Interviewer: How does a small binder cover a surface where greasy side chains lie among charged and polar ones? That is the problem posed by this tetratricopeptide repeat protein from Gammaproteobacteria.

The target: MRTRINEAILLRKRGSHKESRQLLRTVLANSFYAASAHLNIAWSYDNEGKEQQAIEHYRLALKGPLSPNERFDALFGLASTYRSLGCYEDALDYFQQTITEFPSNLETQPFYAMCLYPFNLKMQVSISENYP

The starting 65-residue minibinder: MSKKEELLEKAYEKYKKYVKKEVDEEELEDILDRFKKQLNKDIEQLGDEAIEAFKVLNKYLDELE

Computed backbone of the complex, before any changes:
Amino acid sequence: MRTRINEAILLRKRGSHKESRQLLRTVLANSFYAASAHLNIAWSYDNEGKEQQAIEHYRLALKGPLSPNERFDALFGLASTYRSLGCYEDALDYFQQTITEFPSNLETQPFYAMCLYPFNLKMQVSISENYP
Amino acid sequence: MSKKEELLEKAYEKYKKYVKKEVDEEELEDILDRFKKQLNKDIEQLGDEAIEAFKVLNKYLDELE
């Protein structure tokens, strides 16, 4: 099962998205690997700009066992995909969860900051002092 | 080059400096590719509205030093 997931990752990196997902679907019946397979399916859809399908699979991945690196990828990916759709409240929730669980990771902070722009950049800056 | 593309490139270079000291070269390339992909998607979806978001991003990145 891990070998099939590794092969599917290579297929996705080559741009063979449909073939990658086809291989990953053969793994979904195995409860131990299903979450990792869903994560990689989500990434494949995300790379094709199919945000709604990607979200569905990110959510399924988060319901199962993931390594710490895979869990980061799922949370960050889900938040980033919500941000791309303009779903900023959902994006902020998942970015905040990502920061809470992975506080030393540098990748999340810039996108969290840009998510605040449409709603309340002044609220973030007011912590630093006197803004009109 | 458009204003939004100019701001993207400035943010990219600042972010690269910020991250480079913390990760290995292969991981750095993956992180930077995701960063640039996200900002290019913002340009595609927001057009000129991305300019203000990218100004905020550049200000944020300036403050990390």

Designer: Every structure and binding effect here is computed by a model, not measured. Residues are the binder's unless we call them the target's. Each mutant is built on and compared with the running best, initially the starting design.

Interviewer: In helix 2, F35 rests on target F111 and K41 pairs with target E51. My budget only covers improvements. Does F35H+K41G qualify?

Designer: It doesn't; predicted binding goes down, with no reliable placement. Lost hydrophobic contact, a lost charge pair or a helix loosened by glycine could each contribute.

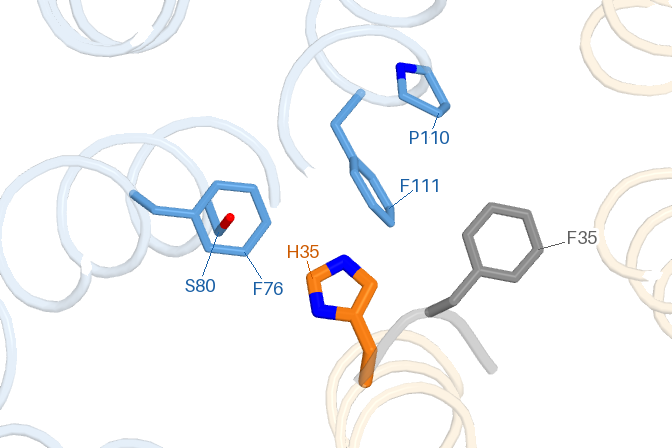
F35H overlaid on the earlier pose, with the old side chain gray, the new one orange, and target F76, S80, P110 and F111 blue. Here and below, any dashes link polar atoms that lie close in one sampled model; some don't hold up in repeat predictions, and the text doesn't count them.

Interviewer: L39 and F54 contact target M114, L46 grazes target Y88, and V56 meets target Y117. Does L39I+L46I+F54I+V56L help, or is it a liability?

Designer: It's a predicted liability, and the pose is uncertain. All remain hydrophobic, so shape may matter as well as greasiness.

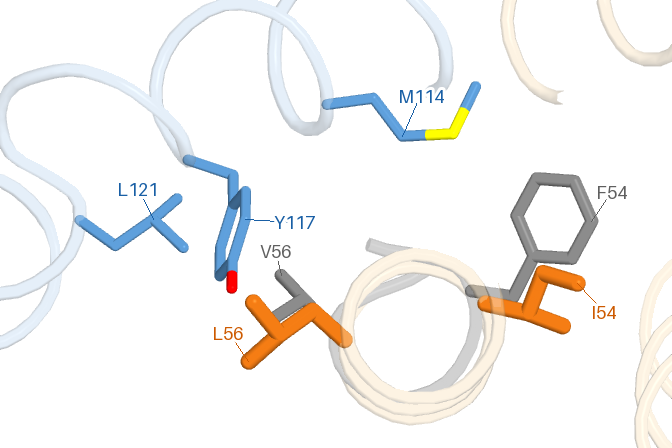
V56L+F54I overlaid on the earlier pose, with target M114, Y117 and L121.

Interviewer: Y18 in helix 1 lies against target L106, and Q38 against target F111. How does Y18I+Q38N affect the thermodynamic favourability of binding?

Designer: It's essentially unaffected in the model, so neither is kept. I18 only brushes target L106, while N38 still reaches target F111, perhaps preserving enough packing.

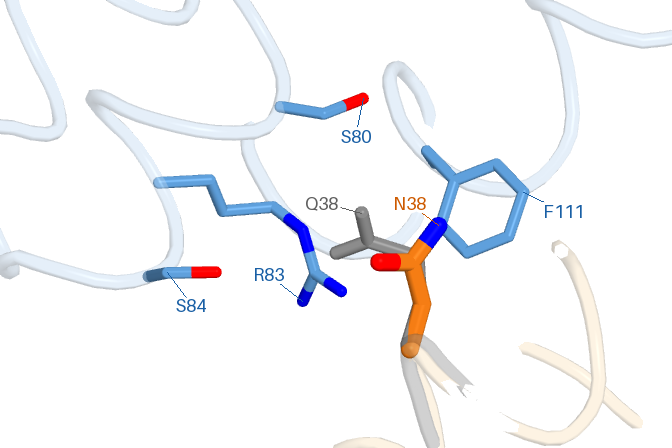
Q38N with target S80, R83, S84 and F111.

Interviewer: What happens in Y18N+F35Y, which changes the rings on target L106 and F111?

Designer: Predicted binding goes down, and no convincing pose emerges. Both mutations add polarity, which may suit those nonpolar partners poorly.

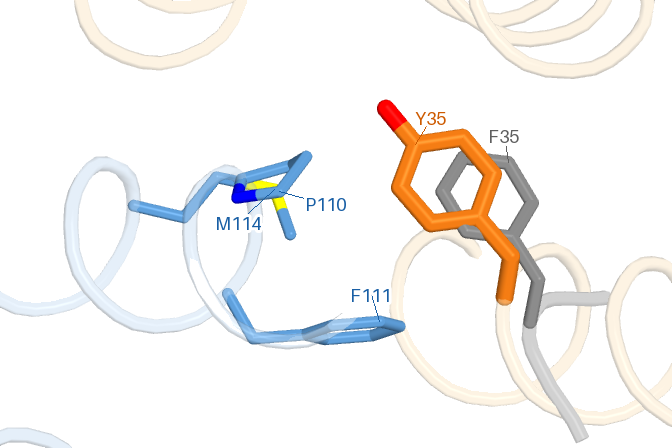
F35Y with target P110, F111 and M114.

Interviewer: L39 touches target M114, and E52 in helix 3 leans on target Y117. Is L39A+E52I worth my budget?

Designer: No; computed binding falls. The placement is unreliable, but alanine might leave a gap where leucine sits.

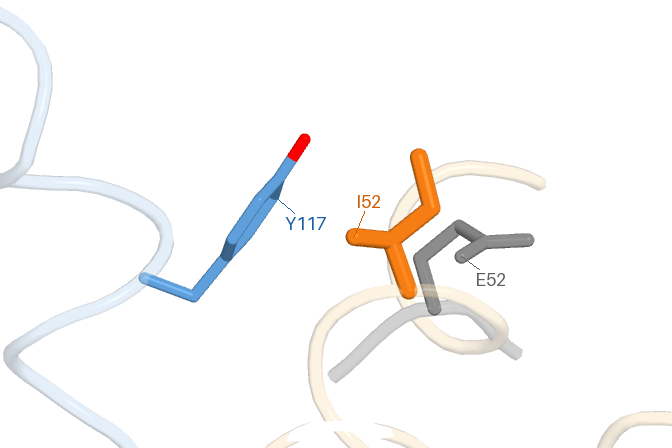
E52I with target Y117.

Interviewer: K37 hydrogen-bonds to target N47, L46 and E52 border target Y88 and Y117, and L57 covers target P110 and M114. Is K37T+L46V+E52S+L57P an improvement or a liability?

Designer: A predicted liability, without a trustworthy pose. Proline may disrupt helix 3, though its effect isn't isolated.

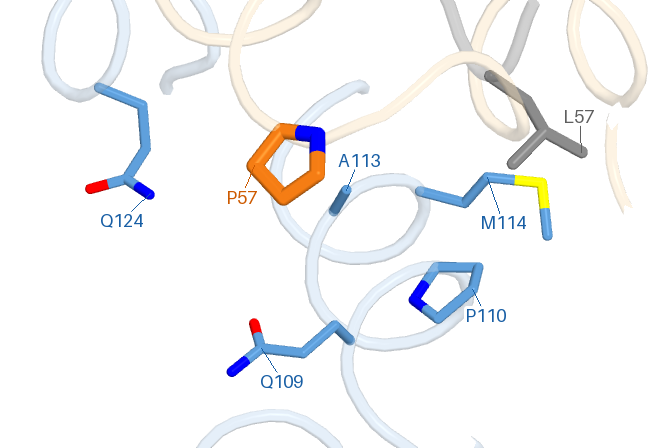
L57P overlaid on the earlier pose, with target Q109, P110, A113 and M114.

Interviewer: F35 and F54 meet target F111 and M114, K41 pairs with target E51, and Q45 skims target E51 and S84. How does F35I+K41H+Q45Y+F54A affect favourability?

Designer: It goes down in the model, which can't place the binder with confidence. Removing both rings plausibly thins the hydrophobic face.

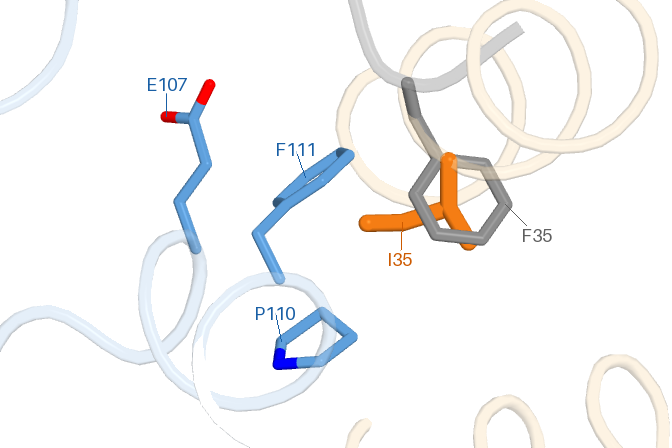
F35I with target E107, P110 and F111.

Interviewer: K37L+L46I+E52A+L57M revisits the hydrogen bond to target N47 and the contacts with target Y88, Y117, P110 and M114. What happens?

Designer: Predicted binding roughly stays put, so the starting design remains the running best. The pose shifts: L37 loses the hydrogen bond, I46 makes no lasting contact, A52 still meets target Y117, and M57 adds target F111. Y15 also engages target E107, so gains may offset losses.

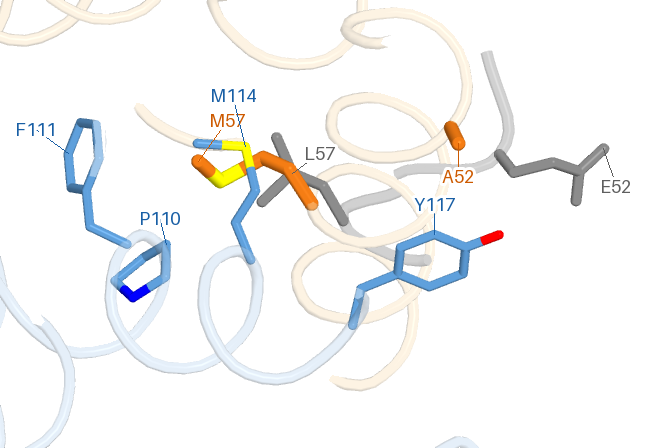
L57M+E52A with target P110, F111, M114 and Y117.

Interviewer: In helix 3, A53 just reaches target M114, and Y60 lies across target Q109, P110 and A113. Does A53Q+Y60F qualify for my budget?

Designer: It qualifies; predicted binding rises sharply, making this the running best. Q53 hydrogen-bonds to target R83 and Y88 while resting on target M114. F60 keeps the tyrosine's partners, Y15 and Y18 gain contacts, and L39 loses target M114. Glutamine's reach across greasy and polar neighbours may explain the gain, but the mutations aren't separated.

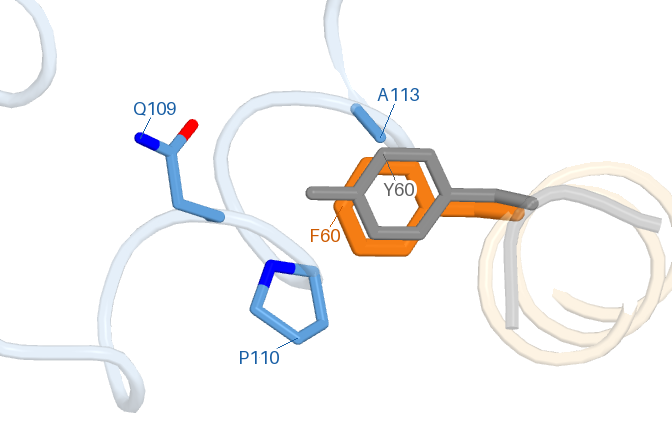
Y60F with target Q109, P110 and A113.

Interviewer: Now Y15 covers target P110 and F111, D42 pairs with target R83, E49 hydrogen-bonds to target Y88, and F60 sits as you describe. Does Y15E+D42E+E49D+F60W help or hurt?

Designer: It's a severe predicted liability, with no dependable pose. A charge against nonpolar residues could be costly, and tryptophan might crowd its site.

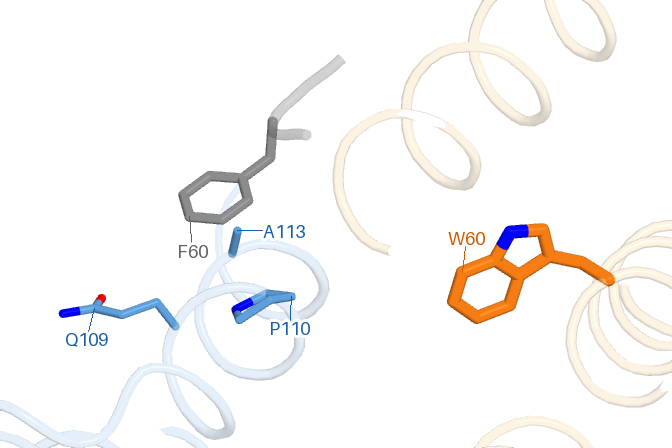
F60W overlaid on the earlier pose, with target Q109, P110 and A113.

Interviewer: F35 touches target F111, and L57 touches target P110 and M114. How does favourability respond to F35V+L57F?

Designer: It drops steeply in the prediction. V35 retains target F111, F57 adds it to the leucine's partners, and E49 stops packing against target Y88. Those contacts don't readily explain so large a loss.

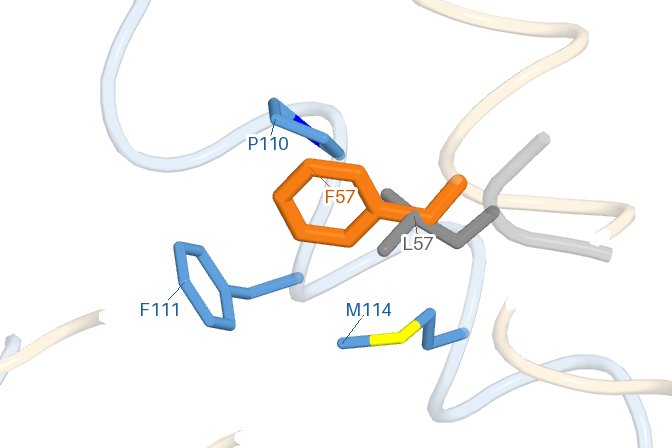
L57F with target P110, F111 and M114.

Interviewer: E22 in helix 1 rests on target L106, and I31 in helix 2 on target E107. What happens in E22F+I31R?

Designer: Binding is expected to go down. R31 forms a salt bridge with target E107, but F22 finds no stable partner. The pose shifts, taking Y15 off target P110 and F111 and Y18 off target P110. That lost packing may outweigh the new charge pair.

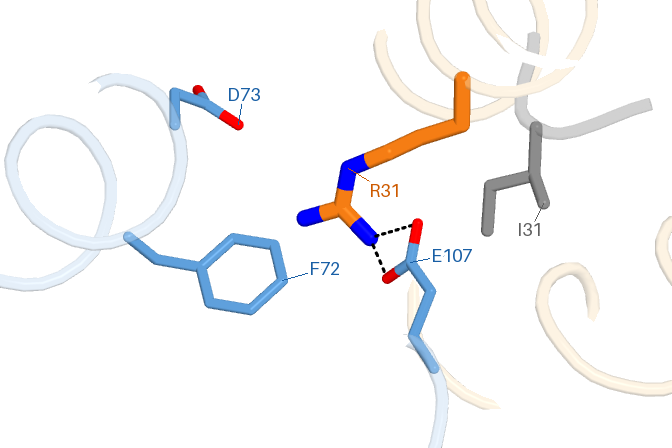
I31R with target F72, D73 and E107.

Interviewer: E22A+I31P+D42N+F54H changes those same two residues, plus the partners of target R83 and M114. Does it earn my budget?

Designer: It doesn't; computed binding falls a long way. In a different pose, A22 and H54 lose their contacts, P31 grazes target F76 and F111, and N42 hydrogen-bonds to target R83. Proline in helix 2 and lost hydrophobic packing are plausible causes.

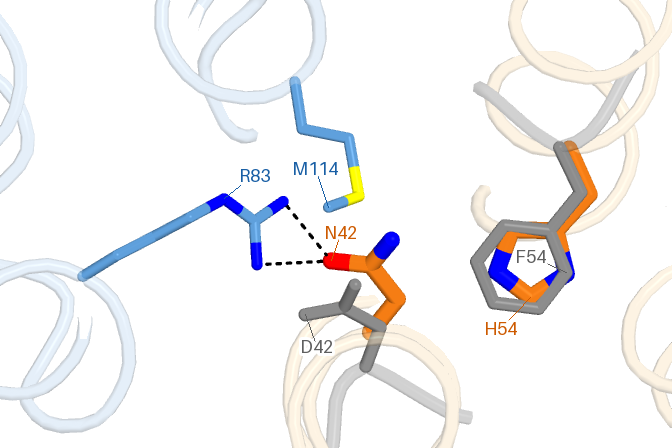
D42N+F54H with target R83 and M114, the earlier binder overlaid on the new pose.

Interviewer: F35, D42, E49 and F54 face target F111, R83, Y88 and M114, respectively. Is F35D+D42E+E49M+F54L an improvement or a liability?

Designer: A large liability in the model, and the placement is unresolved. Aspartate against target F111 looks unfavourable, though any of the mutations could contribute.

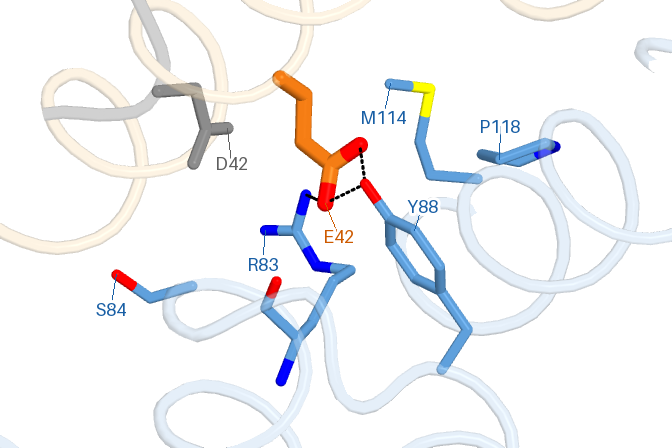
D42E with target R83, S84, Y88 and M114.

Interviewer: D42 forms a salt bridge with target R83 and Q45 hydrogen-bonds to target E51, while E44 and I51 have no consistent partner. How does D42S+E44K+Q45N+I51V affect favourability?

Designer: It goes up in the prediction, and this becomes the running best. S42 hydrogen-bonds to target R83. K44 pairs with target E51, which K41 releases, and bonds to the backbone of target G49. N45 bonds to target E51 and the backbone of target S84 and touches target L85, while V51 stays out of contact. Swapping an acid for a base near target E51 may help, but shares the credit.

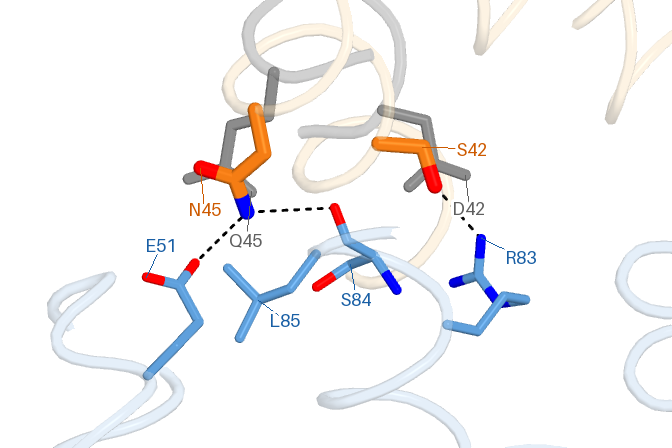
Q45N+D42S with target E51, R83, S84 and L85.

Interviewer: I31 still leans on target E107, and K41 now pairs with target D46 and touches target S84. What happens in I31N+K41Q?

Designer: Modelled binding goes down. N31 hydrogen-bonds to target E107, and Q41 to the backbone of target D46. These bonds may not repay the lost salt bridge and packing, including that of L39 on target F111.

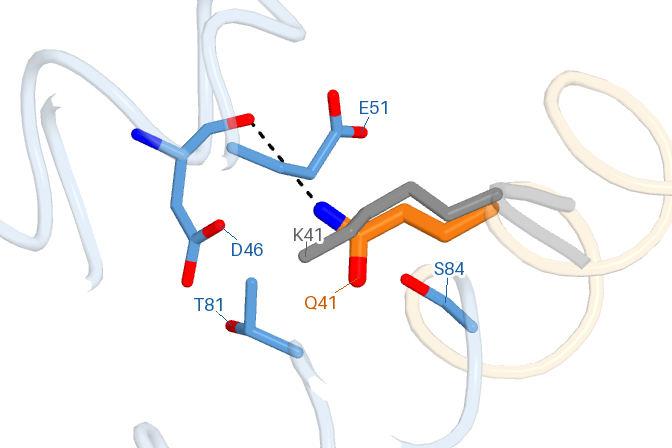
K41Q with target D46, E51, T81 and S84.

Interviewer: Neither K4 in helix 1 nor E27 in helix 2 keeps contact with the target. Does K4P+E27K qualify?

Designer: It qualifies; predicted binding goes up, and both are kept. P4 has no lasting contact and K27 only brushes target N69, but D30 gains a salt bridge with target K13 and F54 settles against target M114. The effect may be indirect, since the mutated residues' own contacts don't explain it.

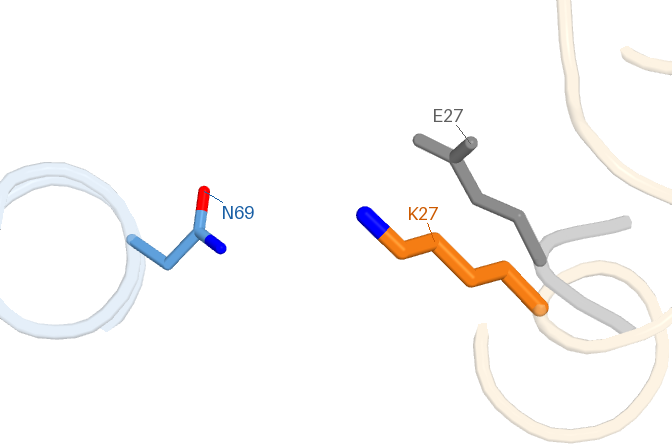
E27K with target N69.

Interviewer: Which design is best overall?

Designer: The one carrying A53Q+Y60F, D42S+E44K+Q45N+I51V and K4P+E27K. Its predicted binding is far better than the start's, and the model is confident in its interface.

Its sequence: MSKPEELLEKAYEKYKKYVKKEVDEEKLEDILDRFKKQLNKSIKNLGDEAVEQFKVLNKFLDELE

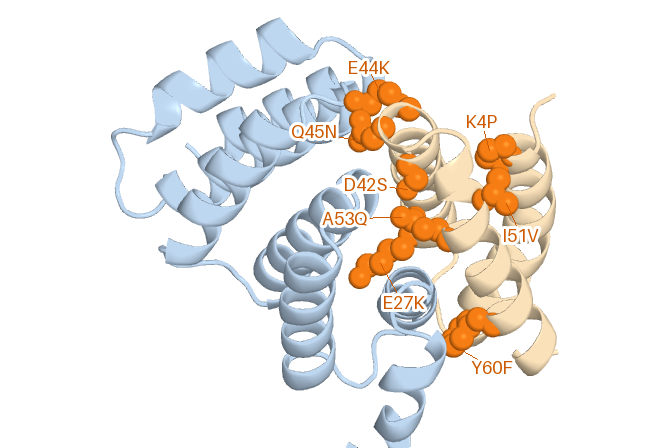
The final complex, with the target pale blue, the binder pale orange and the side chains that differ from the start as orange spheres.

Interviewer: So what does this target want from a binder?

Designer: The predictions favour aromatic and aliphatic cover for target L106, P110, F111, A113, M114 and Y117, supplied by Y15, Y18, F35, L39, F54, V56, L57 and F60. Beside that patch they favour hydrogen-bonding side chains: Q53 and S42 at target R83, Q38 at target D46 and S80, and N45 at target E51 and S84. Complementary charges complete the face, with D30 at target K13, R34 at target D73 and E107, K41 at target D46 and K44 at target E51.

They disfavour every mutant that replaces I31, F35, L39, K41 or F54, and those with proline at interface positions 31 or 57. Because the mutations come in groups, these are cautions rather than verdicts on single residues. In particular, the predictions argue against giving up existing packing for a new hydrogen bond or salt bridge.